# Shaping a nanobody against a VapC family toxin

A lone glutamate sat among the leucines, aromatic rings and polar side chains of this mostly helical site. The target was a VapC family toxin from a type II toxin-antitoxin system, and the binder was a 119-residue nanobody.

Target: MKKLYVDTNVFLRFLLQDNIKQAKVAEKNFILAKDEKVKIVIVSEVIPELVYVLSGVYKLSRVNIAKYIENIVKTIYLNVEQRDVWIKVMSIYPQVNFDVVDIFLAVKAKEENGEVLSFDKDFEKLEKHLSI

Starting nanobody: QVQLVESGGGLVQAGGSLRLSCAASGYIDSLRFMGWYRQAPGKERELVAGINLLAGRTYYADSVKGRFTISRDNAKNTVYLQMNSLKPEDTAVYYCAALPFSDLLLRYWGQGTQVTVSS

Predicted complex (target, then binder):
Amino acid sequence: MKKLYVDTNVFLRFLLQDNIKQAKVAEKNFILAKDEKVKIVIVSEVIPELVYVLSGVYKLSRVNIAKYIENIVKTIYLNVEQRDVWIKVMSIYPQVNFDVVDIFLAVKAKEENGEVLSFDKDFEKLEKHLSI
Amino acid sequence: QVQLVESGGGLVQAGGSLRLSCAASGYIDSLRFMGWYRQAPGKERELVAGINLLAGRTYYADSVKGRFTISRDNAKNTVYLQMNSLKPEDTAVYYCAALPFSDLLLRYWGQGTQVTVSS
């Protein structure tokens, strides 16, 4: 089975529909993945890059960013690295003001029974959200 | 679930204008894109114009650039297609479509409105 590693721009074109030809190519490959004709892999680094572009370039709210990323990471025919961590991160992202990578760090550490070493005194506030 | 209701189609002479409306109702907070497709007899449905509901960016097919304008009202749940300088080639059933966040491949469709441009 053919493996495709999908970059951030594929999701941007598909979400935004701002280049119809490229959005159609993305859709075709998502259909092929749903039909088990290709294997689509999303490496973990694509997720924060997508968050940064949606926030910094397109000025989307944290609520809308979380909705979009959550849709991607919950899509079972996409092979998302660290899917369960990213699902949890996106549930927290709109409720706090922390950077997405900081949220990922805190979630990852908690899931693996580790502790975060940080010089940010506000990190304890983030860890209290994880008990939810 | 989202419902789409088109209006504004009809018969018009070549060179004339029409304005289509598409009102969305139901679970509309989940929408990321709305657009207009058209389908002439014996042809595939094609995207004519669209608007991203998150970023406000618009798209136009080359065949309608400069003649058609998509817009939305301040309520964010209705989009319009202003069609100017209409040609007989624009004759088709025009469909409103909406794309939700909740499923990458899901699309909601309206029932369609006929646009007929006489020469």

Every structure and binding effect here came from prediction, so treat them as plausible guesses rather than measurements. Numbering is sequential along each chain, with no antibody scheme applied.

## CDR1 and CDR2 along the target's leucines

The binder was changed by R32Y, A55V and R57K, and predicted binding improved. R32 had hydrogen-bonded to the backbone of target F14 and L15, whereas Y32 lay against L15. V55 settled onto target L60, which alanine had only grazed, and K57 kept little of arginine's contact with target Y58. Binder L105 also gained target Y77, while binder N52 lost its hold on target L16. Better hydrophobic packing may have helped, though no single substitution could be credited. All three were carried forward.

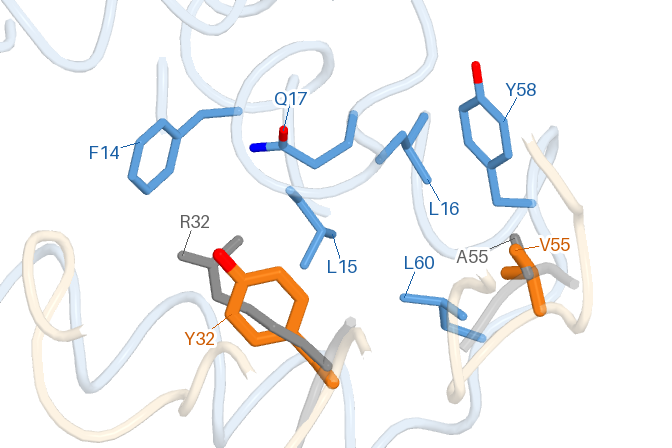
R32Y and A55V near target F14, L15, Y58 and L60, with old side chains gray, new ones orange and target residues blue. Throughout, dashed lines are the polar contacts of just the one model drawn; the text follows the consensus of the predictions, so the two can differ.

## CDR3 on the helix from target E27 to K34

The predicted binding call for R107S was a loss. R107 had formed a salt bridge with target E27, and the short, neutral serine found no steady partner. Arginine stayed.

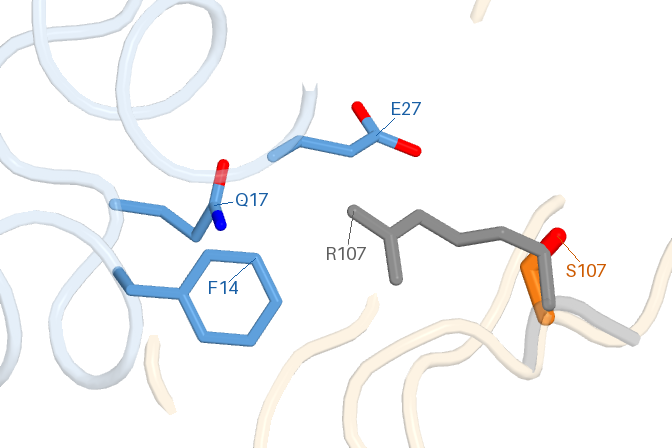
R107S near target F14, Q17 and E27.

With L105K, predicted binding fell far below the best design so far. The leucine had rested against target F30, I31, K34 and Y77, and the lysine variant could not be placed reliably. A positive charge probably suited neither that greasy patch nor the neighboring target lysine.

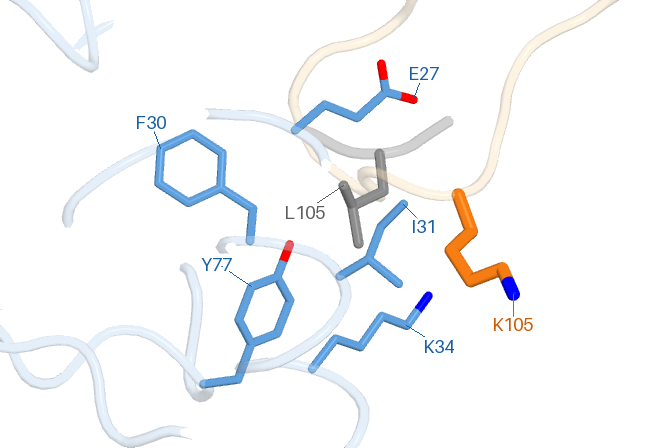
L105K near target F30, I31, K34 and Y77.

The next design carried L105G, which impaired modelled binding. Glycine gave up the leucine's packing and merely brushed target F14, I31 and Y77. New contacts elsewhere, including a salt bridge from binder D103 to target K34, apparently could not make up for the uncovered patch, so leucine was kept.

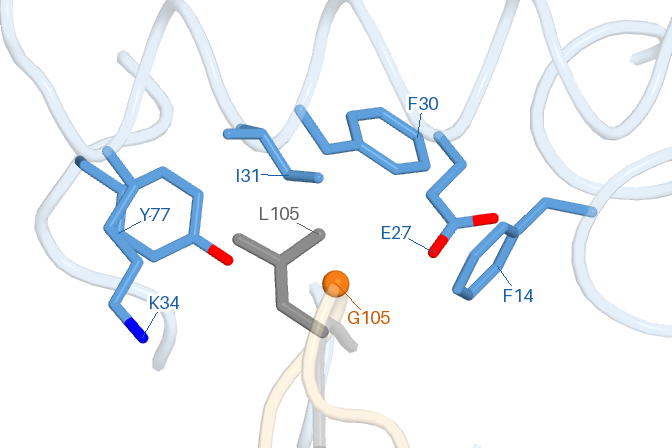
L105G near target F14, F30, I31 and Y77.

For R107N, the computed verdict was a loss. Like serine, asparagine dropped the salt bridge to target E27 and made no lasting contact, although binder N52 regained a hydrogen bond to the target L16 backbone. Polarity alone seemed insufficient without arginine's charge and reach.

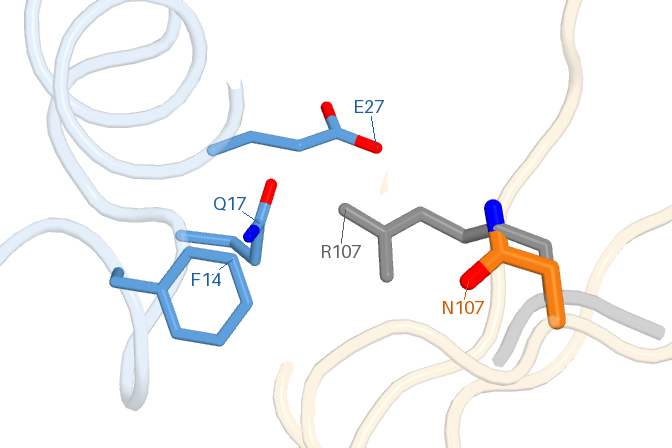
R107N near target Q17 and E27.

Combining L54F, F101Y and L105F greatly weakened predicted binding relative to the best design so far. Binder L54 had contacted target L60 and N64, and L105 had covered the patch around target I31. Binder F101 had lain against target K67 and Y68, with a backbone hydrogen bond to N71. The variant had no dependable bound model. Crowding from three larger side chains was plausible, but the culprit could not be isolated.

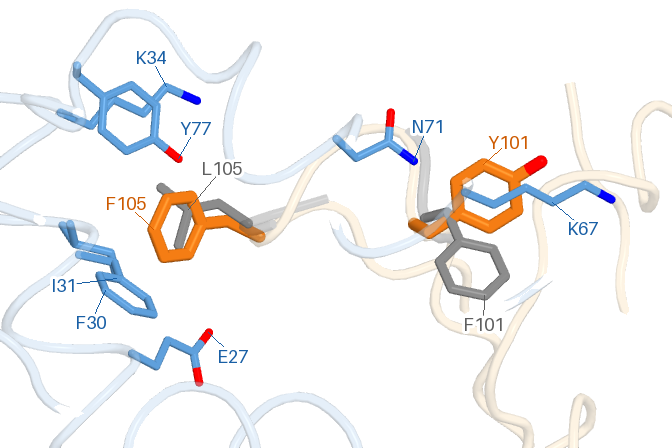
L105F and F101Y near target F30, I31, K67 and N71.

## Around target Q17 and its neighbors

The binder was changed by F33Y, and its predicted binding was enhanced. Both rings sat against target Q17. Elsewhere, binder D29 gained a backbone hydrogen bond to target K67, and binder L105 let go of target Y77. Tyrosine may have suited a polar neighbor, but no bond from its hydroxyl appeared to explain the gain. Y33 was adopted.

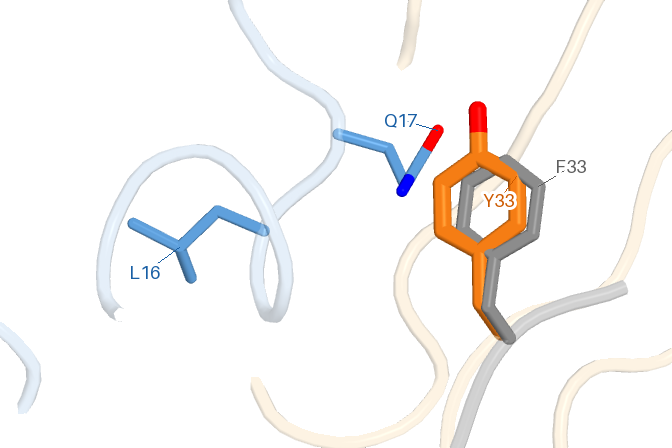
F33Y near target L16 and Q17.

The predicted call for N52V, S102N and D103N together was a large loss. Binder N52 had by then been hydrogen-bonding to the target L15 backbone, while S102 and D103 only skimmed target N71. The resulting complex was too uncertain to read. Valine's side chain cannot hydrogen-bond, which made N52V a suspect, though it was never tried alone.

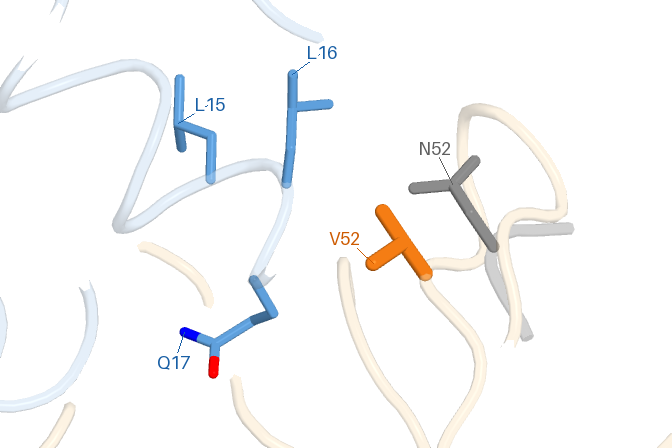
N52V near target L15, L16 and Q17.

With L99R, modelled binding improved over the best design so far. Leucine had leaned on target Q17, whereas arginine reached target E27 and formed a salt bridge alongside that of binder R107. A carboxylate can accept hydrogen bonds on both oxygens, which may explain why it accommodated another arginine. R99 was carried forward.

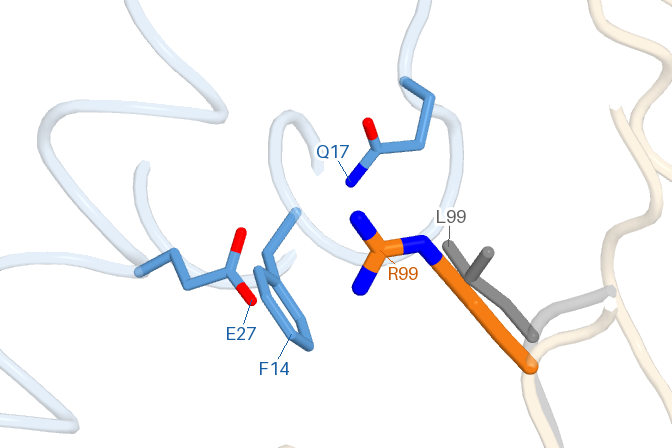
L99R near target F14, Q17 and E27.

The next design combined R99L, P100V and F101R, and predicted binding was severely impaired. No trustworthy binding mode emerged. The substitutions removed a salt bridge partner for target E27, a proline that had no steady target contact but may have shaped the loop, and the ring against target K67 and Y68. Any of these could have contributed.

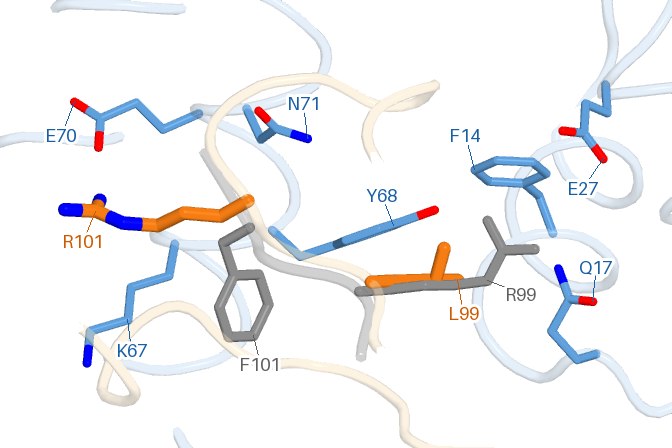
F101R and R99L near target E27, K67, Y68 and N71.

The computed call for M34V with K57S was a gain. Neither residue at binder position 34 contacted the target steadily, and position 57 traded a faint touch on target Y58 for one on target L16. These contacts did not explain the improvement. Both substitutions were kept.

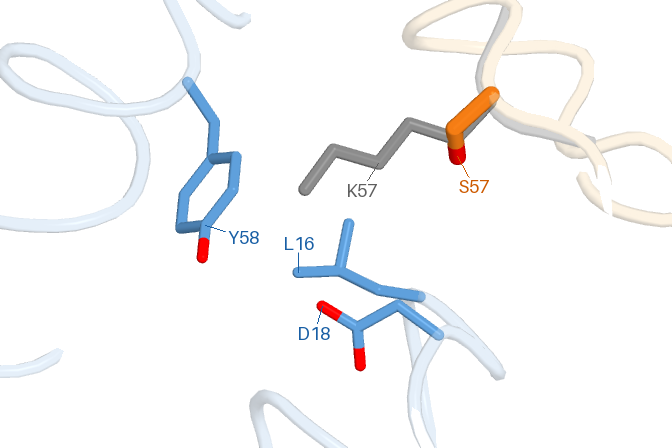
K57S near target L16, D18 and Y58.

With Y33T, predicted binding weakened relative to the best design so far. Tyrosine had pressed against target Q17, while threonine only just reached L15 and Q17. Since threonine also carries a hydroxyl, the missing ring was the likelier cause.

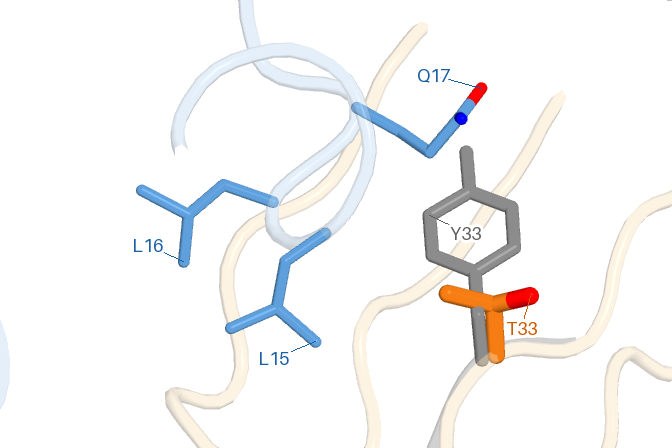
Y33T near target L15, L16 and Q17.

## From the target N71 helix across to L15 and E27

The binder was changed by S102T, with essentially no net effect on predicted binding. Both serine and threonine only grazed target N71, so the extra methyl apparently had little to do. Serine stayed.

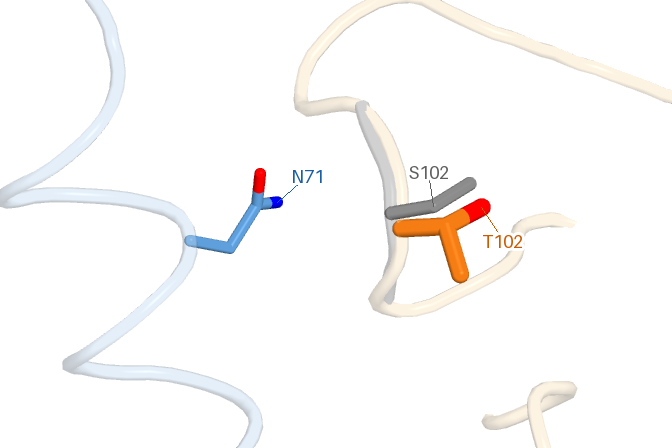
S102T beside target N71.

For Y32N, the modelled verdict was a large loss. Tyrosine had covered target L15, but asparagine sat against target Y68 instead. Binder CDR2 also lost the N52 hydrogen bond to target L15, the L54 contact with L60 and the V55 contact with L16. New links from binder R99 and D103 to target F14 and N71, respectively, did not compensate. The ring may have helped seat the neighboring loop.

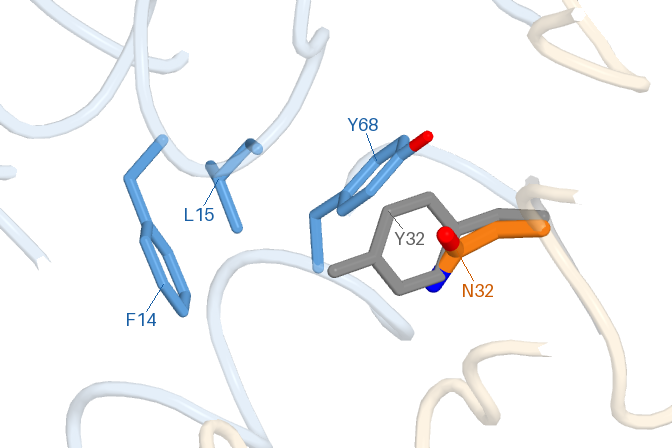
Y32N near target F14, L15 and Y68.

With I28T, V34M and R99L, predicted binding dropped below the best design so far. Binder positions 28 and 34 had no steady target contact before or after, while position 99 exchanged its salt bridge with target E27 for the old contact with Q17. That fit the earlier gain from L99R alone, although the other substitutions might also have mattered.

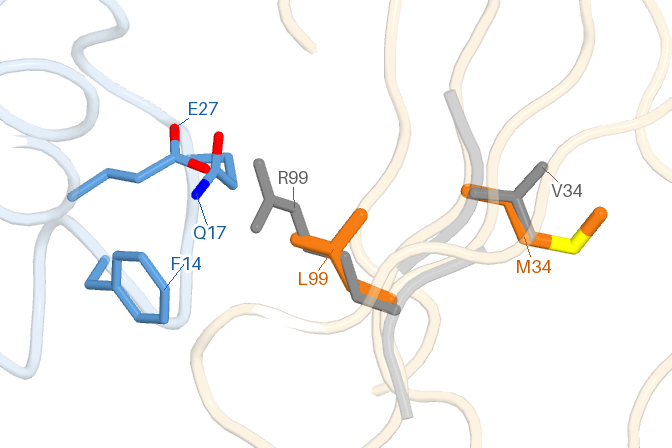
R99L and V34M, with target F14, Q17 and E27.

The binder was changed by D103T and R107A, and computed binding suffered badly. Position 103 stayed at the fringe of target N71, while alanine lost the salt bridge to target E27. Binder L104 also stopped packing against target N71 and T75, though it gained a backbone hydrogen bond to N71. The drop exceeded those from substituting R107 alone, so D103T or the alanine itself may have added a cost.

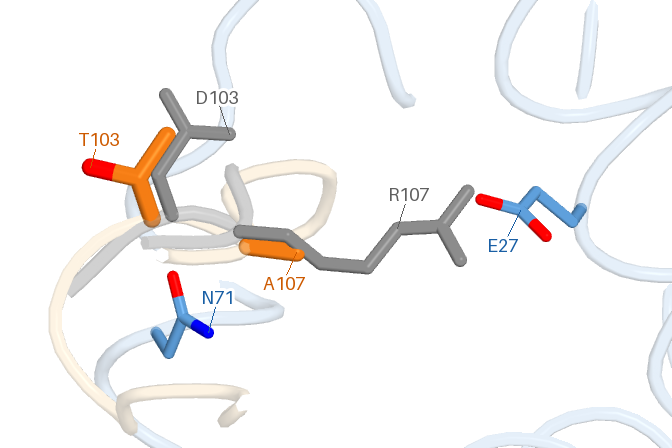
D103T and R107A near target E27 and N71.

The predicted call for L54V with L104Y was a large loss. Binder L104 had nestled among target F14, F30, N71 and T75. Tyrosine kept F14 and N71 but shifted toward L15, Y68 and I72, hydrogen-bonding to the Y68 backbone. V54 kept target L60 and exchanged L15 for N64 and Y68. Binder N52 switched its hydrogen bond from target L15 to Y68, and V55 lost target L16. The new contacts may have come at the price of a poorer overall fit, but the two substitutions could not be separated.

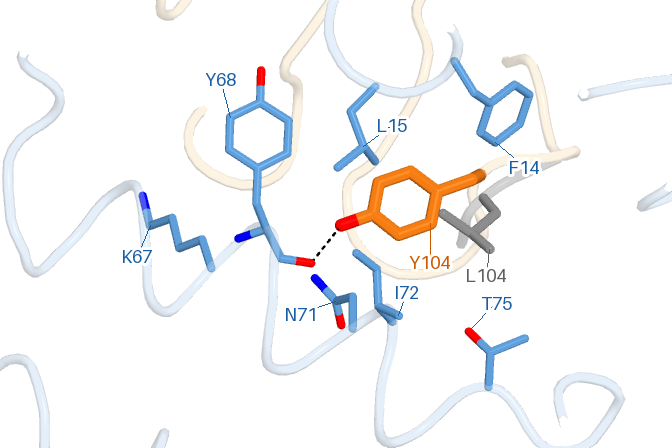
L104Y near target F14, L15, Y68, N71 and T75.

## The whole interface

The best design overall carried R32Y, F33Y, M34V, A55V, R57S and L99R. Its predicted binding was far better than the start's, and its interface was modelled with confidence.

Final nanobody: QVQLVESGGGLVQAGGSLRLSCAASGYIDSLYYVGWYRQAPGKERELVAGINLLVGSTYYADSVKGRFTISRDNAKNTVYLQMNSLKPEDTAVYYCAARPFSDLLLRYWGQGTQVTVSS

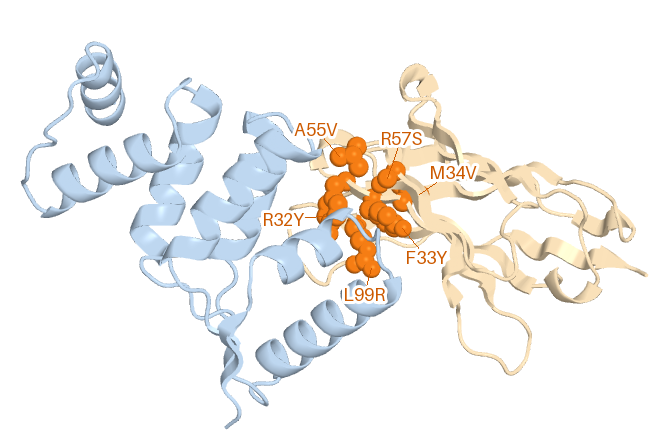
The final complex, with the target pale blue, the binder pale orange and side chains that differ from the start as orange spheres.

The predictions favored arginines at binder positions 99 and 107, both paired with target E27, and tyrosines at 32 and 33 against target L15 and Q17. They also favored leucine at binder position 105, over target F30, I31 and K34.

Binder F101, L104, L54 and N52 supplied aromatic packing, aliphatic packing and a hydrogen bond to the target backbone, but were only substituted in combinations, so the case for each was less direct. Binder V55 covered target L16, while L47 and Y59, never varied, met target I20.

By these predictions, the things to avoid were neutral residues in place of either arginine, small polar residues in place of either CDR1 tyrosine, and lysine or glycine at binder position 105. Larger aromatics at 104 or 105 also warranted caution, having appeared only in combinations predicted to bind far more weakly.